# Building a minibinder against a DUF4911 domain

A methionine lies on a helix of the target, a DUF4911 domain-containing protein from Bacteria candidate phyla, and all three helices of our 84-residue starting minibinder reach it. The effects described here are judged from computed interfaces, so neither the structures nor the outcomes come from experiment.

Target sequence: MKNPVEPPEDTVALFVEMNEKDVHFLEMIIIAYDGVAHLRRDWFERDGRRFFKILVSPDLVDELRRILDNTKKYIQIGEIRTSL

Starting binder: MLSLKERLKALADKMERLLDALESGEPEDEEEAEFFEGFVASDSAENFKEYMKDLLKEAGDEEDEEDVEILEKIKRVFERYRNR

Structure prediction before any mutation:
Amino acid sequence: MKNPVEPPEDTVALFVEMNEKDVHFLEMIIIAYDGVAHLRRDWFERDGRRFFKILVSPDLVDELRRILDNTKKYIQIGEIRTSL
Amino acid sequence: MLSLKERLKALADKMERLLDALESGEPEDEEEAEFFEGFVASDSAENFKEYMKDLLKEAGDEEDEEDVEILEKIKRVFERYRNR
């Protein structure tokens, strides 16, 4: 069984509006934080805006949000949503 | 549970290994190598170095020799790529 992969039962998805060119930057930051989350490289488009999916444990959502807020100082990050 | 400083050290080491693999021309993981090349080729080098500096300042005591070593390794990775 290879595709599709279902998320773990306690996994939360955040959808982060950001530029495709900055995905590599964010992935390096996630690695620096002990792999706090899993960034999917495929994207979702809504109303001409592009969102990237990040999978994270419910226990780590607040930490991930803090990391994303800090990262906004260095790359352009727009809306962060829990659903599309 | 690794400290943030220990994670940043591991990140610097990983960046060096990824650059070595890229320079060899035969990386074992082509997807990872493409991701890393996109990162080091981007305009993000100064922003990334500044972010790492800020994280090390948050993680530890002021002016630790280990902090300097971590930052210098990251700097050398970008310099090696630029001088390729």

That methionine is the target's M28. It shares a largely nonpolar surface with F25, I29, I31, A32 and Y33, while a second target helix contributes I67, N70, T71 and Y74. Mutations always refer to the binder. Each candidate is made from, and compared with, the best design so far, which we call the parent.

## Between the two target helices

We begin with L11T+Y51V. Binder L11 rests on target M28, I31 and A32. Binder Y51 contacts target F25, I29, N70, T71 and Y74, and hydrogen-bonds to T71. The complex with this variant is predicted to be far weaker than the parent's, and no reliable binding mode emerges. Both replacements are short and β-branched, so they probably leave gaps in the interface.

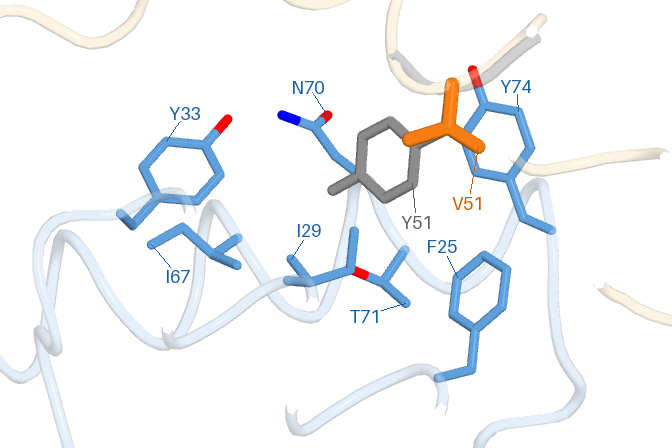
Y51V laid onto the parent's pose near target F25, I29 and Y74, with the old side chain gray, the new one orange and target residues blue. In every panel, a dashed line is a polar contact in that particular model; only those that persist from model to model count as bonds in the text.

G38H+Y51F adds a side chain where binder G38 only grazes target H24, and removes the hydroxyl that links binder Y51 to target T71. The substitutions are predicted to enhance affinity, and this candidate becomes the parent. Binder H38 now leans on target H24, while F51 keeps all five of the tyrosine's neighbors without the hydrogen bond. Helix 1 contacts also shift, with binder R7 gaining a hydrogen bond to the backbone of target A32. Added contact and cheaper burial of a nonpolar ring are both plausible reasons, and we cannot separate them.

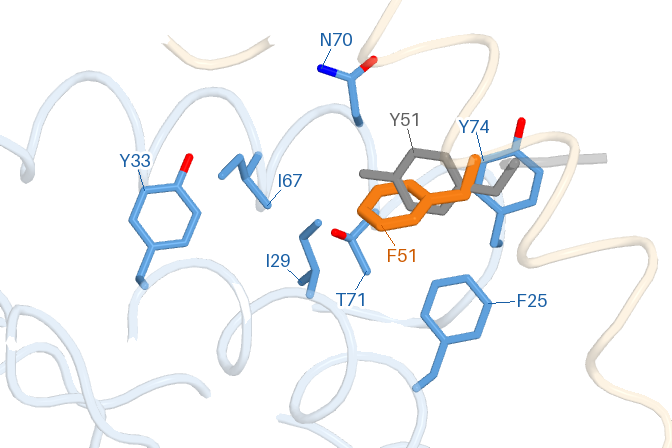
Y51F beside target F25, I29, N70, T71 and Y74.

L8A+F51L changes that same ring, along with a leucine that just brushes target I29. In our computational screen, the pair is predicted to weaken binding greatly, leaving no dependable pose. Leucine may be too small to span both target helices from position 51, although L8A could also loosen the binder's own fold.

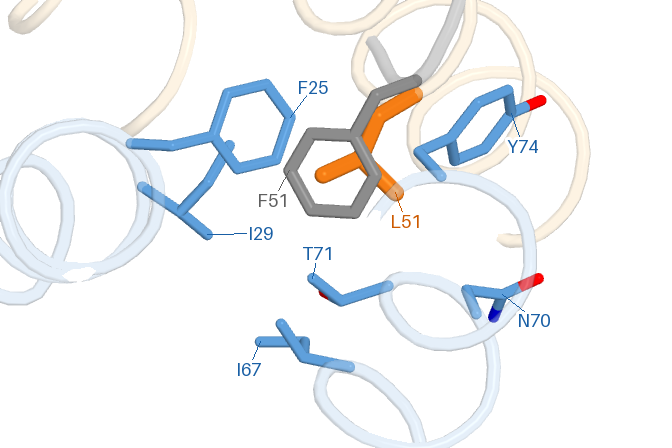
F51L among target F25, I29, T71 and Y74.

## The flank around target E27 and I31

In A10N+F35M, binder A10 has no lasting contact with the target, and F35 lies against target H24 and E27. With these mutations engineered in, the target is expected to find the binder a tighter partner, and both are carried into the new parent. N10 still makes no steady contact, whereas M35 reaches target E27, M28 and I31. A flexible chain may fit this nonpolar patch better than a rigid ring, though neither mutation is tested alone.

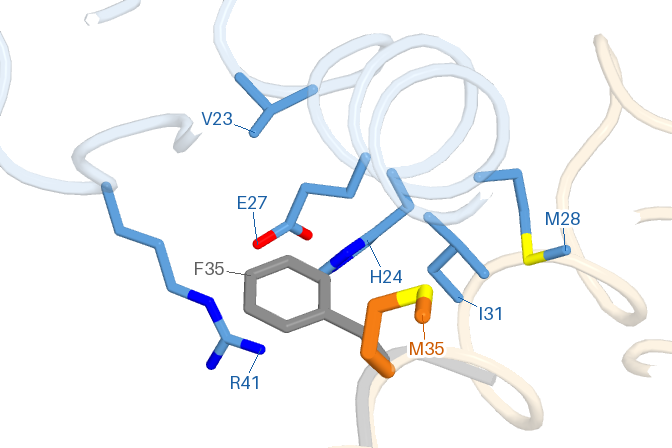
F35M near target H24, E27, M28 and I31.

E31Y+M35A shortens that methionine and replaces a glutamate that hardly reaches target R41. The modelled complex is about as tight as the parent's, so the parent stays. Binder A35 retains only target E27. Binder Y31, however, lies against the target's E27, H38 and R41, hydrogen-bonding to E27 and, through its backbone, to R41. Binder E34 also gains a salt bridge to target R41. Gains on this polar rim may offset the lost packing.

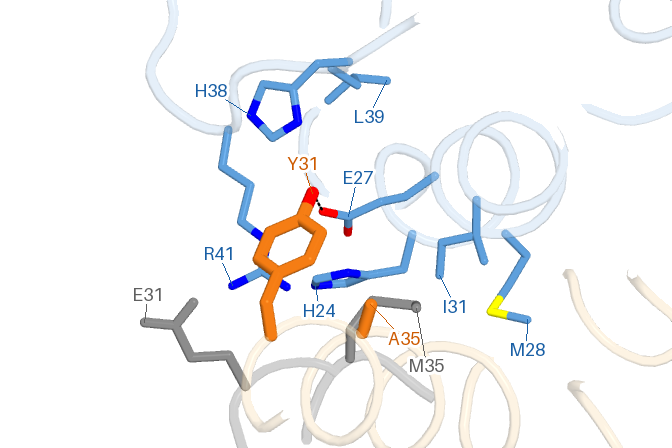
M35A and E31Y near target E27, M28, I31 and R41.

L18H+E31Q involves two marginal contacts, binder L18 with target I31 and binder E31 with target R41. The substitutions are predicted to reduce affinity sharply, and the binder finds no convincing placement. Such faint contacts do not explain the loss. Perhaps the polar histidine disturbs packing within the binder.

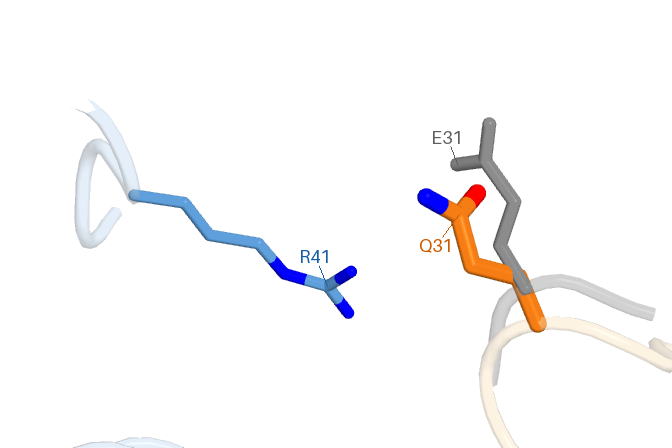
E31Q laid onto the parent's pose beside target R41.

## The nonpolar center and its borders

L2M+F48M alters a loop residue with no steady target contact and a ring that sits on target F25 and M28. The screen predicts essentially unchanged binding, and the parent is retained. Binder M2 remains uninvolved, while M48 keeps both of the ring's contacts and adds target I29. A long, pliable nonpolar chain can apparently stand in for the ring here.

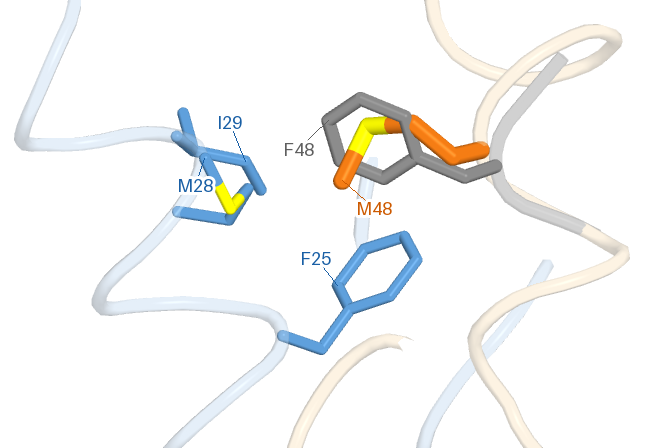
F48M against target F25, M28 and I29.

K14A+E50I removes two charged side chains, of which K14 rests on target I31 and E50 on target Y74. The target is predicted to find this a far looser partner, with no well-defined complex. Charged residues can pack through their carbon stems, and alanine loses that reach. β-branched isoleucine may also suit helix 3 poorly.

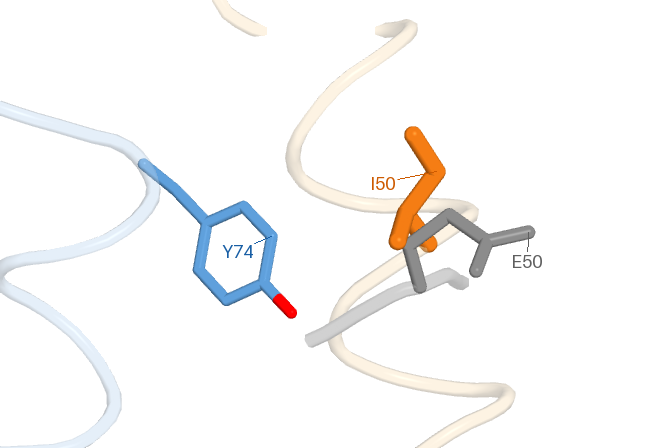
E50I next to target Y74.

R7A+H38G acts on separate parts of the site. Binder R7 hydrogen-bonds to the backbone of target A32 and lies on Y33, while binder H38 touches target H24. The variant is computed to bind far less tightly than the parent, and its pose is uncertain. Both side chains are stripped away, so either loss could be responsible.

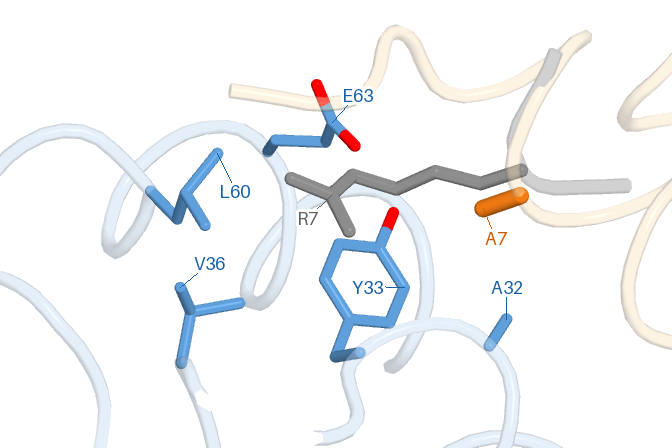
R7A laid onto the parent's pose near target A32, Y33 and E63.

S44A+F48L changes a serine that skims target D22, F25 and I75, plus the ring on target F25 and M28. The substitutions are predicted to lower affinity greatly, and no trustworthy pose results. Since methionine is tolerated at 48, an aromatic ring is evidently optional. Leucine's shorter, forked shape may fit badly, or the serine may matter more than its contacts suggest.

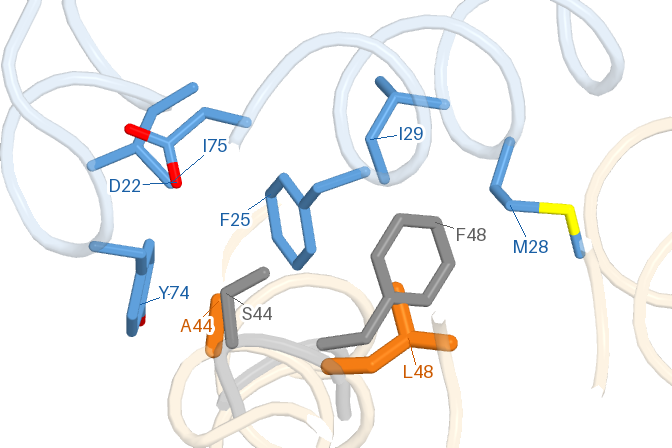
F48L and S44A near target D22, F25, M28 and I29.

## The edges at target Y33, E63 and Y74

R7K+N47V exchanges the arginine at target A32 and Y33, and an asparagine that leans on target Y74. The screen predicts weaker binding. Binder V47 still meets target Y74. Binder K7 keeps target Y33 and forms a salt bridge with E63, but loses the hydrogen bond to A32. The new charge pair may be a poor trade for that bond, though valine could also carry a cost.

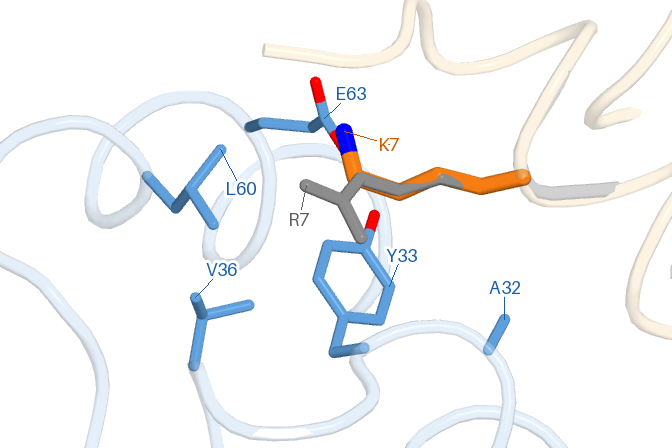
R7K near target A32, Y33 and E63.

L4N+L55I replaces two leucines, L4 on target E63 and L55 on target I67 and N70. The target is expected to find this a much looser partner. Binder N4 scarcely reaches target Y33, and I55 contacts Y33 in place of its former partners. Three other binder contacts vanish: R7's hydrogen bond to target A32, L11's packing on target M28 and F51's on target F25. The whole binder seems to sit less snugly.

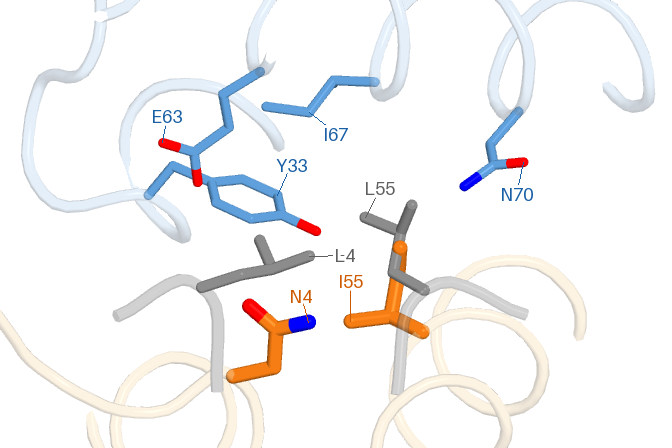
L55I and L4N near target Y33, E63, I67 and N70.

L4K+E50Y again changes the leucine on target E63, now with the glutamate on target Y74. The complex is predicted to be about as tight as the parent's, which we keep. Binder K4 still contacts target E63, but approaches the like charge of R66. Binder Y50 rests on target Y74 and adds a hydrogen bond to it through its own backbone. Both positions may be tolerant, or a gain and a loss may cancel.

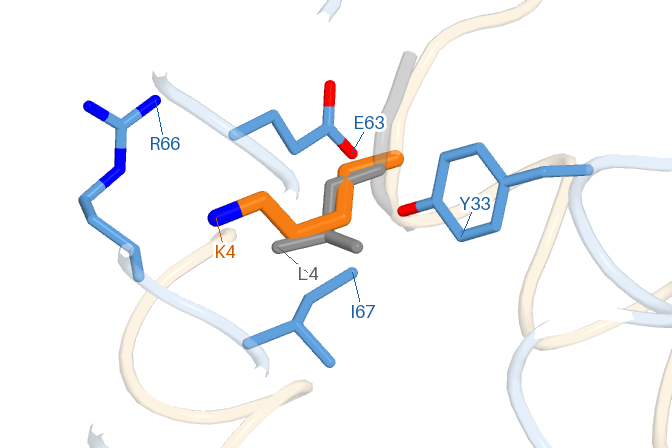
L4K near target E63 and R66.

M15Y+E50H puts rings in place of M15, which touches target M28, and E50, which touches target Y74. The substitutions are computed to reduce affinity severely, with no credible binding mode. Position 50 has already accepted a ring, so crowding around target M28 is a reasonable suspicion, but histidine's effect remains unresolved.

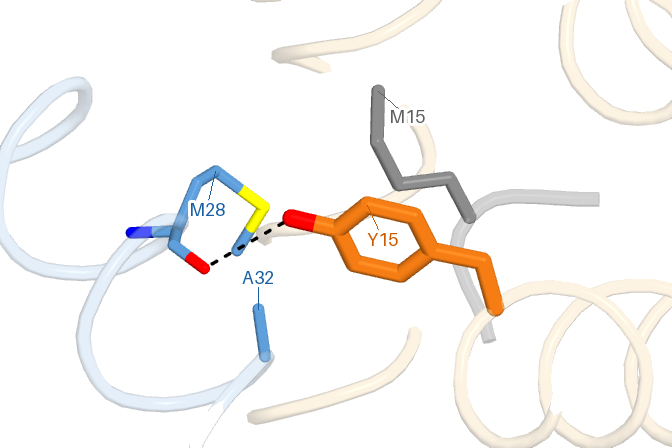
M15Y beside target M28 and A32.

R7A+K49L pairs removal of the arginine at target A32 and Y33 with a change at a lysine that has no steady target contact. The screen predicts much weaker binding. Binder A7 still touches target Y33 but cannot make the side-chain hydrogen bond, and L49 stays clear of the target. Every candidate that replaces R7 fares worse, which suggests that its bond matters, although a second mutation is always present.

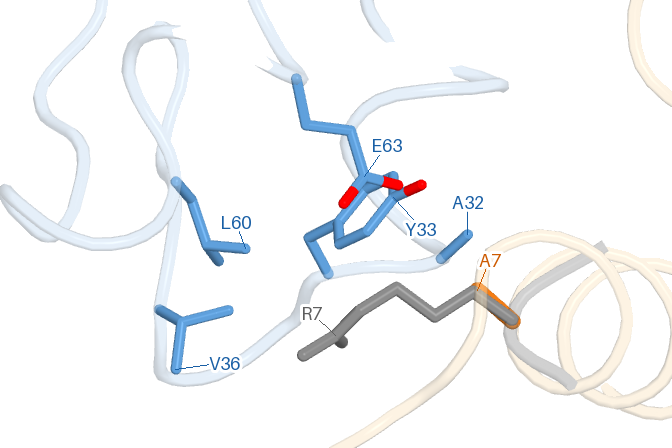
R7A near target A32 and Y33.

E50M+L55V changes the glutamate on target Y74 and the leucine on target I67 and N70. The target is predicted to find this a far looser partner. Binder M50 keeps target Y74 and gains a backbone hydrogen bond to it, while V55 only grazes target N70. Like isoleucine, valine branches close to the backbone and may lack the reach needed for target I67.

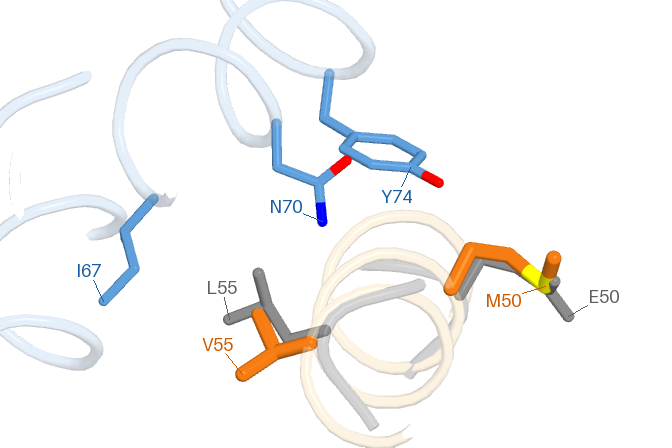
L55V and E50M near target I67, N70 and Y74.

## The rings on target F25 and M28

F48Y+E50M adds a hydroxyl to the ring on target F25 and M28, and again replaces the glutamate on target Y74. The modelled complex is far weaker than the parent's. Both positions keep their packing partners, and Y48 hydrogen-bonds to the backbone of target M28, but binder R7 loses its bond to target A32. Burying a hydroxyl may cost more than its bond repays. E50M appears in two much weaker candidates, however, so it may contribute.

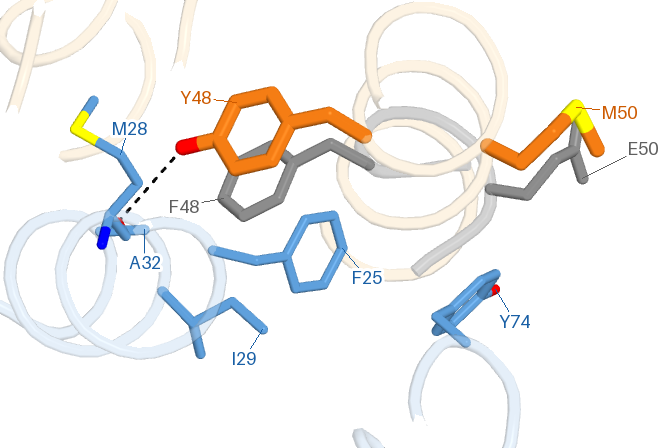
F48Y and E50M near target F25, M28 and Y74.

F39L+N47A shrinks a ring that spans target H24, F25 and M28, and the asparagine on target Y74. The substitutions are predicted to reduce affinity. Binder A47 keeps target Y74, but L39 loses target H24, and binder M35 gives up target M28 while gaining H24. Leucine probably covers too little of this surface, though N47A may share the cost.

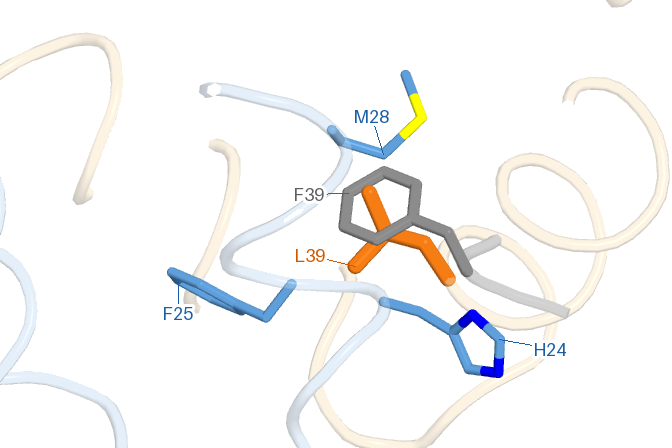
F39L against target H24, F25 and M28.

F39V+S44I changes the same ring, together with the serine that skims target D22, F25 and I75. The screen predicts a large loss of binding and yields no reliable pose. Valine would cover still less than leucine, and isoleucine may crowd the space that serine occupies.

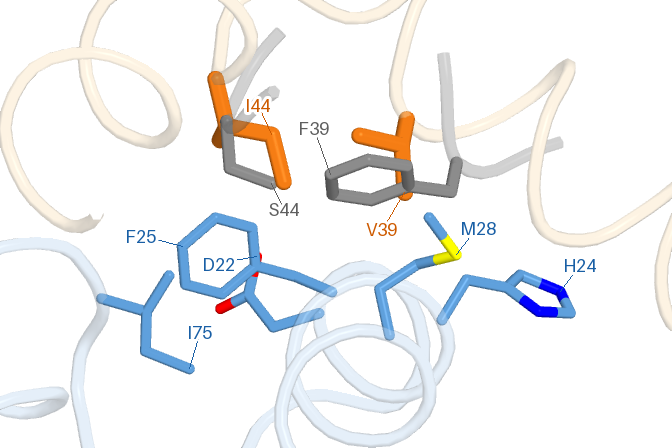
F39V and S44I near target D22, H24, F25 and M28.

## The interface as a whole

The best design carries A10N+F35M+G38H+Y51F and is predicted, with a confident interface, to bind far better than the starting binder.

Final binder: MLSLKERLKNLADKMERLLDALESGEPEDEEEAEMFEHFVASDSAENFKEFMKDLLKEAGDEEDEEDVEILEKIKRVFERYRNR

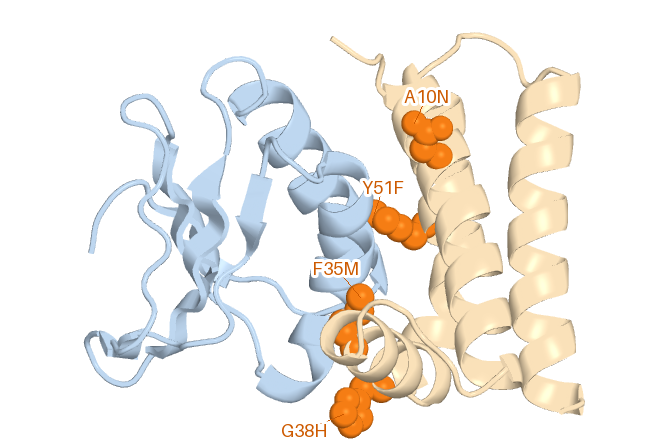
The final complex, with the target pale blue, the binder pale orange and side chains that differ from the start shown as orange spheres.

Because the mutations come in pairs, preferences at single positions remain inferences. The predictions favor a well-filled nonpolar center over target F25, M28 and I31, supplied by binder L11, M15, M35, F36, F39 and F48. They favor phenylalanine at 39 and phenylalanine or methionine at 48. Binder F51 bridges the two target helices without needing a hydroxyl, and L55 reaches target I67 and N70.

Around this center, the favored binder has R7 hydrogen-bonded to the backbone of target A32, K14 on target I31 and H38 on target H24. Binder N47, E50 and D54 surround target Y74, with D54 also forming a salt bridge to target K73, and binder E58 hydrogen-bonds to target N70. There appears to be some freedom at the rim, including lysine at 4 and tyrosine at 31 or 50.

The predictions argue against smaller aliphatic residues at 39 or 51, leucine at 48, β-branching at 55, tyrosine at 15 or 48, and replacing R7. On this target, they favor preserving the close fit of the center over adding a hydrogen bond or salt bridge at its expense.